# Mutating a minibinder against a Clostridium DUF4318 protein

The target is a DUF4318 domain-containing protein from Clostridium, possibly a single domain of it: MIGKFLKKMVKLNIDIPYDGNLKYPTNKITKAAIVKYCVEEKLEYEFLDDNEDGNIMVTIEQKEYEVLRPFTGRGGYAIICRPV

The starting design is a 94-residue minibinder: GLRLSLEVYLDYDEDDPNENRYANIGYYDDPNDPNYGEPYIDYYKRNPDGSPPQSYEELTWEELLELVKDDPELQEIIRMAREFIEEKIKELQQ

In silico complex, binder last:
């Protein structure tokens, strides 16, 4: 199913669980949440240098993601891995 | 498995790089949330470079389909996204 979407028009994001909804997660907290998730799900991961916008970059299962921390319509901050 | 959501671009105009509209589509998966097992659709405008969105709005599926009523390709993408999300909700509730 997912592989039938046009890659240019659709991004398949990984939602990293984060319990501190009203508080912007620091880089330390963000990386810890990603590590916890990847360890629990048995996913390989590797943090890279931050990009030019200062965002955390990470590979998960050999795919590269930019980490975003948006304030969402669901009433809090999220930790989102968006594919590059 | 992965905890996924879909980011669907609704506006793809190379001549207007500052005008990108998109929907972030997922579902509530916290059993303590009153909305548990319901889909969500967050509609945004954002800069092409991925900078923070200027505004957002929660939509129903019908409202999202109305936004793309003149674009059959986007209508099909949204129908497929709906099917994907509904399958994930069924898996969540098993």
């Amino acid at each position: 199913m997912i592989g039938k979407f046009l890659k240019k028009m659709v991004k398949l994001n990984i939602d990293i669980p984060y319990d501190g909804n009203l508080k912007y997660p620091t880089n330390k907290i963000t990386k810890a949440a990603i590590v916890k998730y990847c360890v629990e799900e048995k996913l390989e991961y590797e943090f890279l240098d931050d990009n030019e916008d200062g965002n955390i970059m990470v590979t998960i299962e050999q795919k590269e993601y930019e980490v975003l921390r948006p304030f969402t319509g669901r009433g809090g901050y999220a930790i989102i891995c968006r594919p590059v | 498995g992965l905890r996924l959501s879909l980011e669907v671009y609704l506006d793809y105009d190379e001549d207007d790089p500052n005008e990108n509209r998109y929907a972030n589509i997922g579902y509530y998966d916290d059993p303590n949330d009153p909305n548990y097992g319901e889909p969500y659709i967050d509609y945004y405008k954002r800069n092409p470079d991925g900078s923070p969105p200027q505004s957002y709005e929660e939509l129903t599926w019908e409202e999202l389909l109305e936004l793309v009523k003149d674009d059959p390709e986007l209508q099909e993408i949204i129908r497929m996204a709906r099917e994907f999300i509904e399958e994930k909700i069924k898996e969540l509730q098993q």

The site centres on a target strand running from V10 to D15, which pairs with the binder's first strand. Around it lie the target's helical residues, including M9 and Y37, its strand residue R82, and its loop from P70 to R74.

All structures and binding outcomes here are computed, and none has been measured. Each mutant is built on the best design so far, the incumbent, and compared with it. Residues belong to the binder unless marked as the target's.

## Y40Q and R46W

If Y40Q and R46W are made together, is the predicted binder stronger or weaker?

Weaker, so the starting design remains the incumbent. In the third strand, Y40 rests against target R74, and glutamine keeps that contact while adding a hydrogen bond. Loop residue R46 has no lasting contact, whereas tryptophan reaches target L68 and P70. Elsewhere, L2 loses touch with target I14 and L43. The new contacts may not repay that loss, but neither mutation can be singled out.

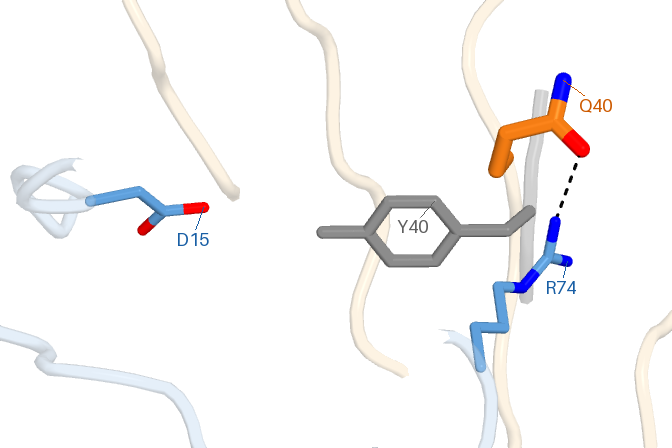
Y40Q is shown with target D15 and R74, with the old side chain in gray, the new one in orange and target residues in blue. Here and below, any dashes link polar atoms that lie close in one sampled model; the text follows the consensus of the predictions, so the two can differ.

## L4Q

Would L4Q be a step backward for this binder?

No, it is a predicted step forward, and the mutant becomes the incumbent. In the first strand, leucine touches target L12 and I14, while glutamine touches target L12 and N13. Glutamine's methylenes can still lie against a leucine, and its amide tolerates water. That may suit a partly exposed position, although no new hydrogen bond appears to account for the gain.

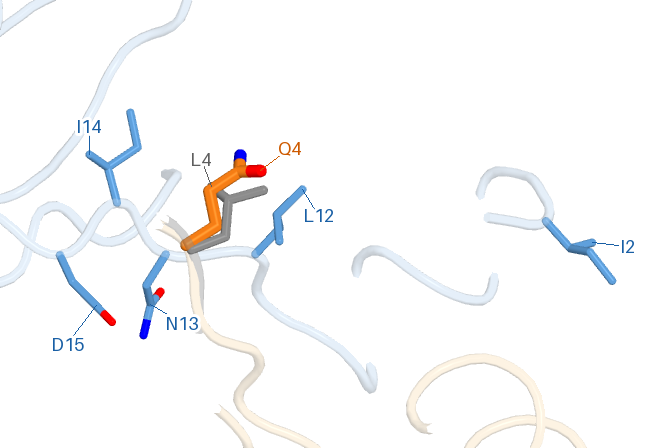
L4Q is shown among target L12, N13, I14 and D15.

## R3Y and S5Y

What is the expected outcome of R3Y with S5Y, relative to the incumbent?

Binding is likely to be greatly impaired, and the pair is dropped. R3, in the loop before the first strand, lies against target D15, P17 and Y37. Tyrosine keeps those contacts and the backbone pairing, but loses a further hydrogen bond to the backbone of target D15 and the bond to target Y37. In the strand, Y5 trades serine's hydrogen bond to target D15 for one to target N13 and reaches target I80. Both mutations remove polar contacts with the same aspartate, a plausible shared cause.

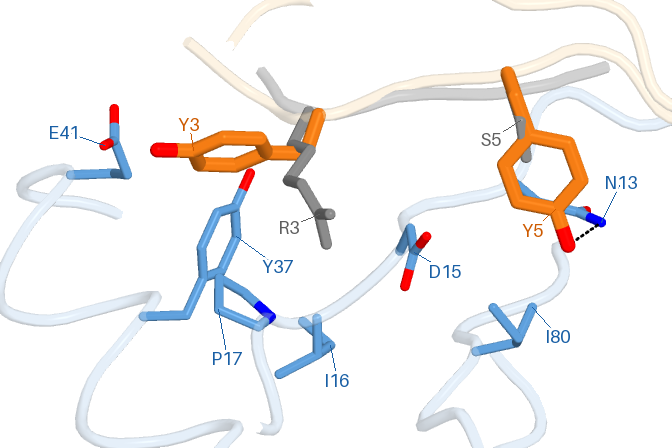
R3Y and S5Y are shown with target N13, D15, P17, Y37 and I80.

## P39L

Is P39L bad news for predicted binding?

Yes, very bad news, and P39 stays. Neither proline nor leucine holds a contact with the target from this third-strand position. At a distance, R3 loses a hydrogen bond to the backbone of target D15, and E7 loses its salt bridge to target R82. Proline restricts the backbone, so it may help maintain the shape that presents the binding residues.

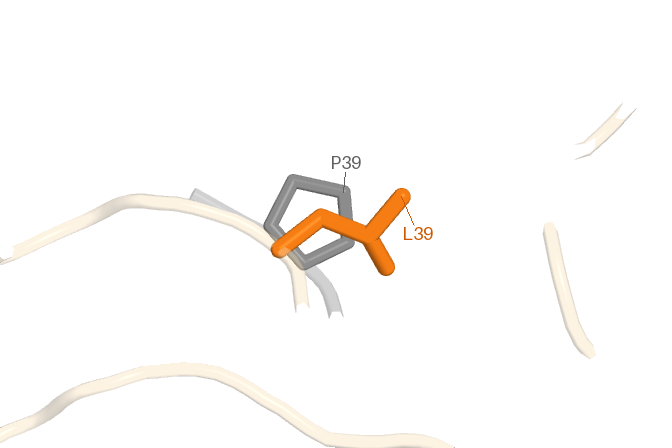
P39L is shown with no target residue close enough to draw.

## I77V

Does I77V impair binding in the model?

No, binding is about preserved, and the incumbent stands. From the second helix, I77 touches target L6 and M9, while the shorter valine only grazes target V10. Binder L6 also gains contact with target V10, which may offset the missing methyl group.

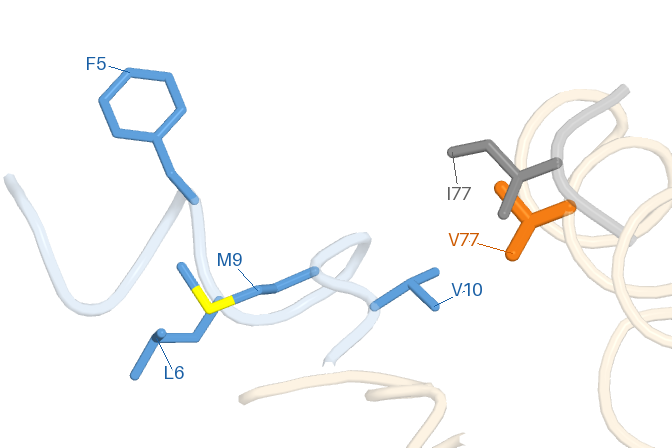
I77V is shown near target L6, M9 and V10.

## S55L and M80E

With S55L and M80E, should we expect a stronger or weaker binder?

A stronger one, and this mutant takes over as incumbent. In the fourth strand, serine has no regular partner, but leucine reaches target T72. Nearby, Y44 now meets target P70 and hydrogen-bonds to the backbone of target F71, and E58 replaces Y56 against target G73. In the second helix, M80 touches target M1, whereas glutamate just brushes target K4 and F5. A closer fit to the target's P70 to R74 loop is a reasonable explanation, though the contribution of each mutation is unknown.

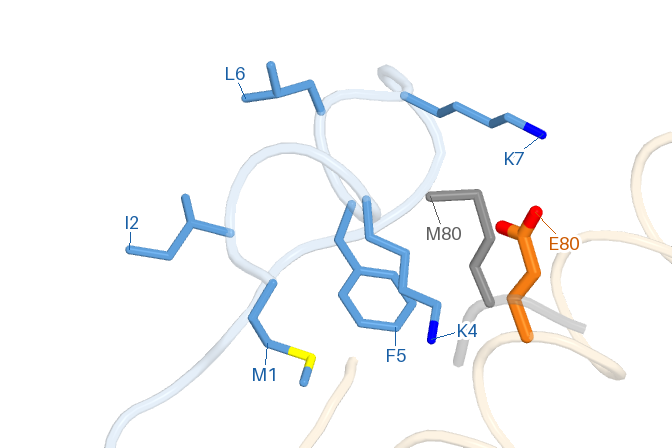
M80E is shown beside target M1, K4 and F5.

## D71S

Does D71S set the binder back?

No, the prediction is closer to standing still, so D71 is retained. This loop position stays clear of the target with either side chain. L55 gains contact with target G73 and I77 loses contact with target K7, but removing the charge appears to matter little.

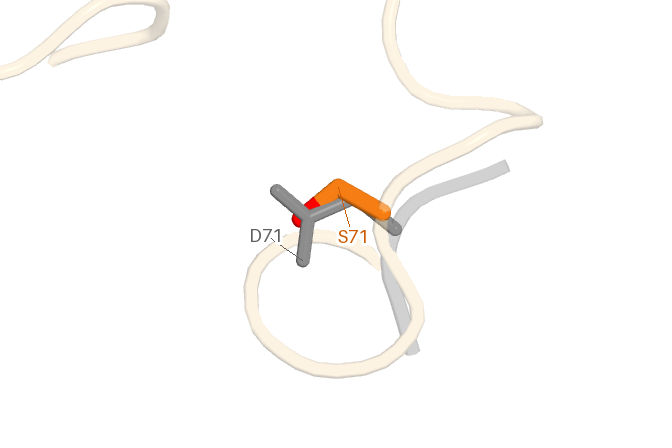
D71S is shown with no target residue in drawing range.

## R3P

How is R3P expected to compare with the incumbent?

It probably binds far less well, and is rejected. Proline retains backbone pairing with target D15 and still touches that residue and target Y37. It gives up the contact with target P17, the extra hydrogen bond to the backbone of target D15, and the bond to target Y37. Proline lacks arginine's reach, charge and hydrogen-bond donors, any of which could matter here.

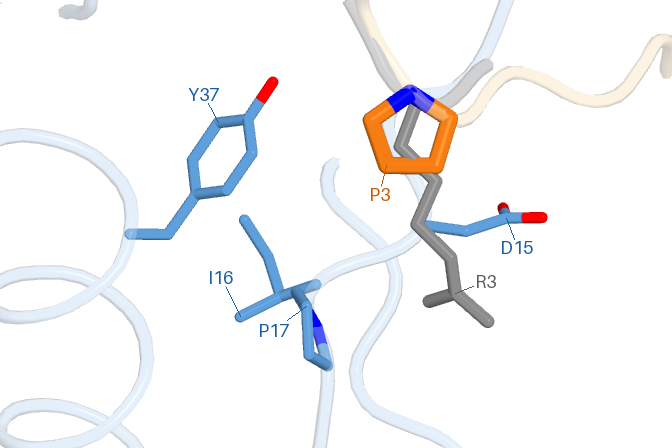
R3P is shown with target D15, P17 and Y37.

## L6W

Is L6W unwelcome news for binding?

Yes, predicted binding worsens, and leucine stays. In the first strand, L6 touches target F5 and L12, while tryptophan touches target V10 and L12. Its neighbours suffer, with Q4 parting from target L12 and E7 no longer lying against target N13. The large indole ring may crowd the paired strands despite matching their hydrophobic character.

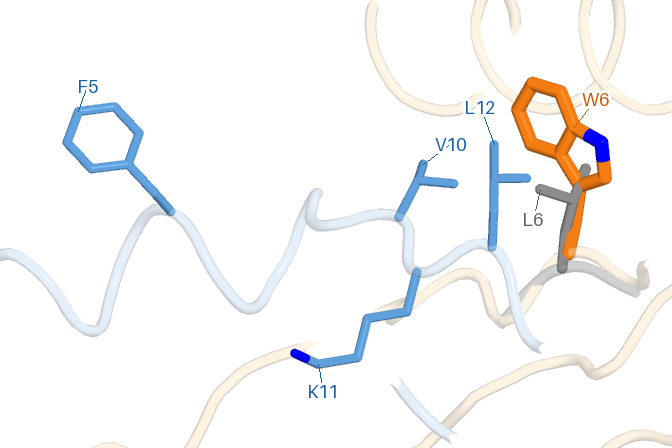
L6W is shown among target F5, V10 and L12.

## Q4F and D42E

Is predicted binding impaired by Q4F with D42E?

Yes, severely, and neither is kept. Phenylalanine keeps glutamine's contact with target L12 and adds target I14, recreating the contacts of the original leucine. In the third strand, E42 preserves aspartate's salt bridge to target R74 and also lies against it. R3 meanwhile loses a hydrogen bond to the backbone of target D15, and Y44 leaves target P70. The earlier L4Q result hints that position 4 does better without a hydrophobic side chain, but the longer acid could also be responsible.

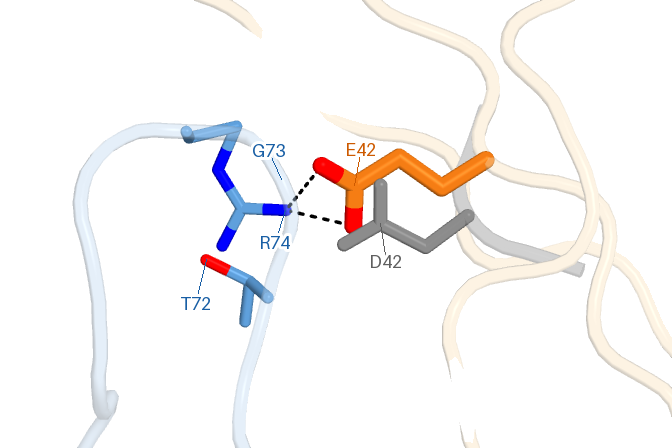
D42E is shown beside target T72, G73 and R74.

## Y9L

Does Y9L make for a stronger or weaker binder in the model?

A weaker one, leaving the incumbent in place. Y9, in the first strand, pairs its backbone with target M9 and touches target M9 and K11. Leucine still touches target M9 but loses both the pairing and the lysine contact, and Y12 separates from target K8. The aromatic ring may help hold this end of the strand against the target.

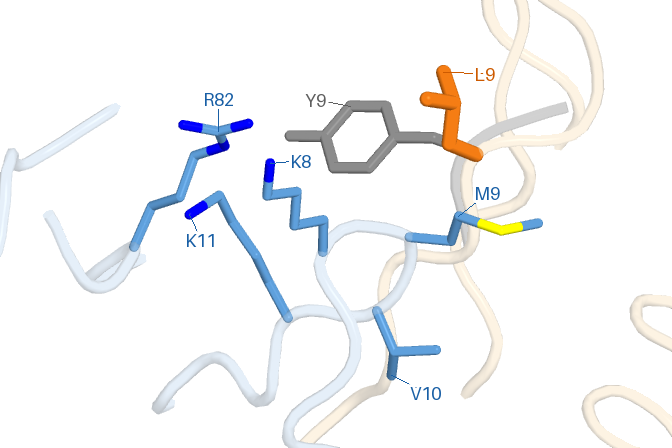
Y9L is shown with target K8, M9 and K11.

## Y40D and I77Y

Would Y40D with I77Y be a step backward?

Yes, binding is predicted to worsen, and both are discarded. Y40 lies against target R74 and hydrogen-bonds to it. Aspartate forms a salt bridge instead, but D42 loses its own, so the charge pairing simply moves while the ring disappears. In the second helix, Y77 meets target M9 and V10 in place of isoleucine's contact with target K7. Either mutation could carry the cost.

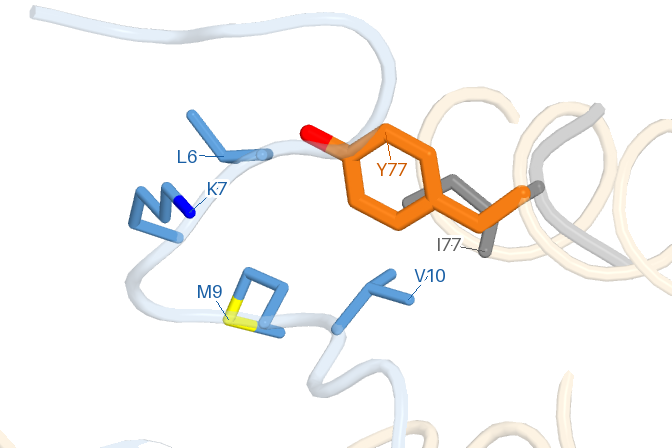
I77Y is shown near target K7, M9 and V10.

## P48E

What binding outcome is expected for P48E against the incumbent?

Binding is likely improved, making this mutant the new incumbent. Neither side chain keeps contact with the target from this loop, and the only interface gain is L55 touching target G73. That contact also appears with D71S, to no benefit, so the contacts leave the improvement unexplained. Greater loop flexibility or the added negative charge might contribute.

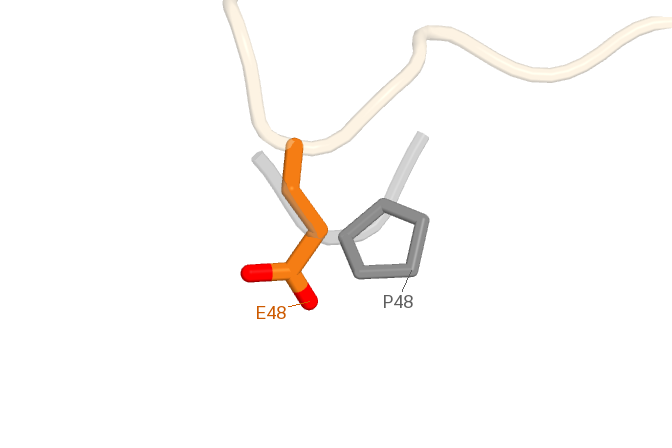
P48E is shown with no target residue near enough to appear.

## R3H

Does R3H spell trouble for predicted binding?

Yes, serious trouble, so arginine stays. Histidine preserves the backbone pairing with target D15, the bond to target Y37 and side-chain contact with both. It loses target P17 and the additional hydrogen bond to the backbone of target D15. Tyrosine and proline lose that bond too, and none of these replacements offers a long, reliably positive side chain beside the target's aspartate. That combination seems to be what the position needs.

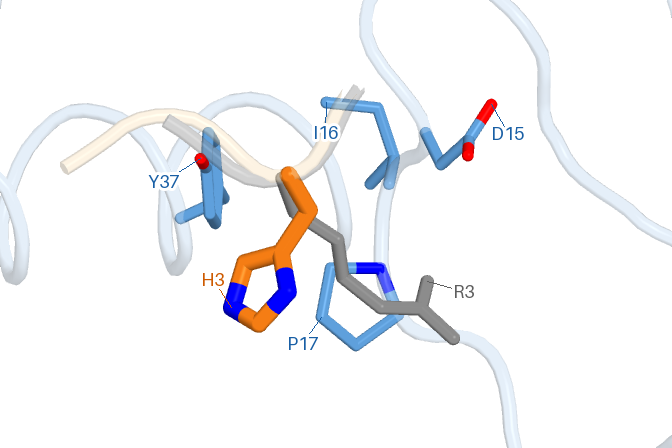
R3H is shown alongside target D15, P17 and Y37.

## Y40W

Is binding impaired by Y40W?

Yes, according to the prediction, and the incumbent is unchanged. Tryptophan still lies against target R74 but does not hydrogen-bond to it, and contacts from R3 and E7 also fall away. This mutant isolates position 40. Together with the less decisive glutamine and aspartate pairs, it suggests that target R74 is best met by tyrosine's combination of ring and hydroxyl.

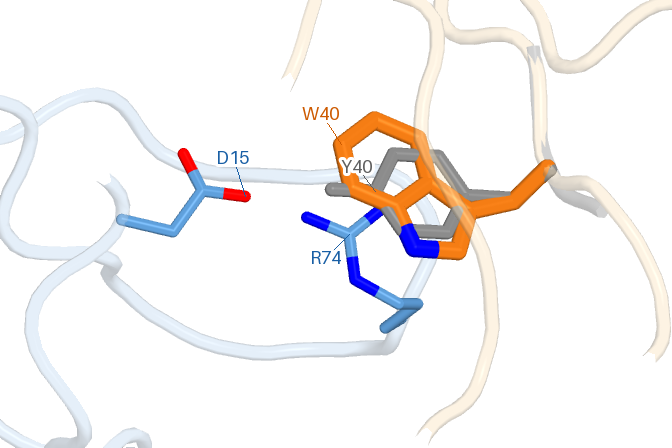
Y40W is shown with target D15 and R74.

## L2F and V8L

If L2F and V8L are combined, is the expected result stronger or weaker?

Much weaker, and both are set aside. In the opening loop, phenylalanine touches target I14 and L43 just as leucine does. In the first strand, V8 grazes target M9, and leucine merely adds a light touch on target V10. Elsewhere, E7 stops resting against target N13 and R82, and Y22 loses its hydrogen bond to target R82. Extra bulk may displace the strand, though either mutation could be the cause.

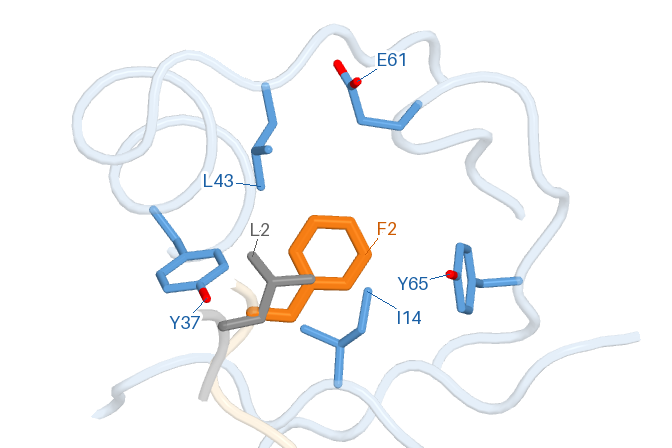
L2F is shown near target I14, Y37 and L43.

## E7G

Is E7G a backward step for this binder?

No, predicted binding is about level, and the incumbent is kept. From the first strand, glutamate hydrogen-bonds to target N13 and forms a salt bridge with target R82. Glycine retains only the backbone pairing with target K11. However, S5 now hydrogen-bonds to target N13 and Y9 to target R82, so neighbours appear to compensate. R3 also loses its extra bond to the backbone of target D15, which suggests that this bond alone does not explain arginine's value.

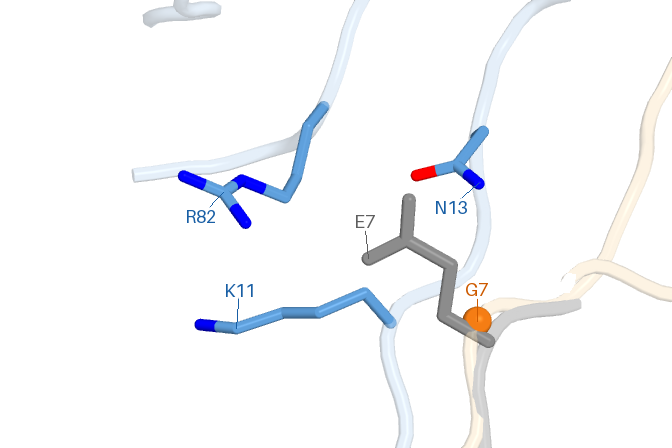
E7G is shown with target K11, N13 and R82.

## The resulting design

The best design carries L4Q, P48E, S55L and M80E. It is predicted to bind far better than the starting design, with a confidently modelled interface.

Its sequence is: GLRQSLEVYLDYDEDDPNENRYANIGYYDDPNDPNYGEPYIDYYKRNEDGSPPQLYEELTWEELLELVKDDPELQEIIREAREFIEEKIKELQQ

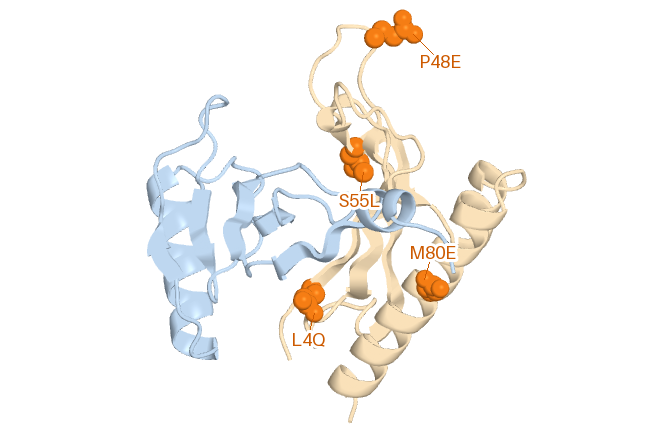
The final complex is shown with the target in pale blue, the binder in pale orange and side chains that differ from the start as orange spheres.

## What does this target want from a binder?

The predictions favor a binder whose R3, S5, E7 and Y9 pair their backbones with target D15, N13, K11 and M9. Arginine at position 3 is the clearest side-chain preference. Position 4 does better with glutamine than leucine, position 6 with leucine than tryptophan, and position 9 with tyrosine than leucine. The E7 side chain appears dispensable.

At the target's P70 to R74 loop, the favored arrangement has Y40 and D42 meeting target R74, with Y44 and L55 covering the preceding residues. L55 and E80 are supported only as a pair. In the second helix, either isoleucine or valine serves at position 77.

The predictions argue against adding bulk along the first strand and its preceding loop, and against giving up Y40 for a new contact with target R74. Positions away from the interface also need care, since modelled binding favors keeping proline at 39 but replacing it with glutamate at 48.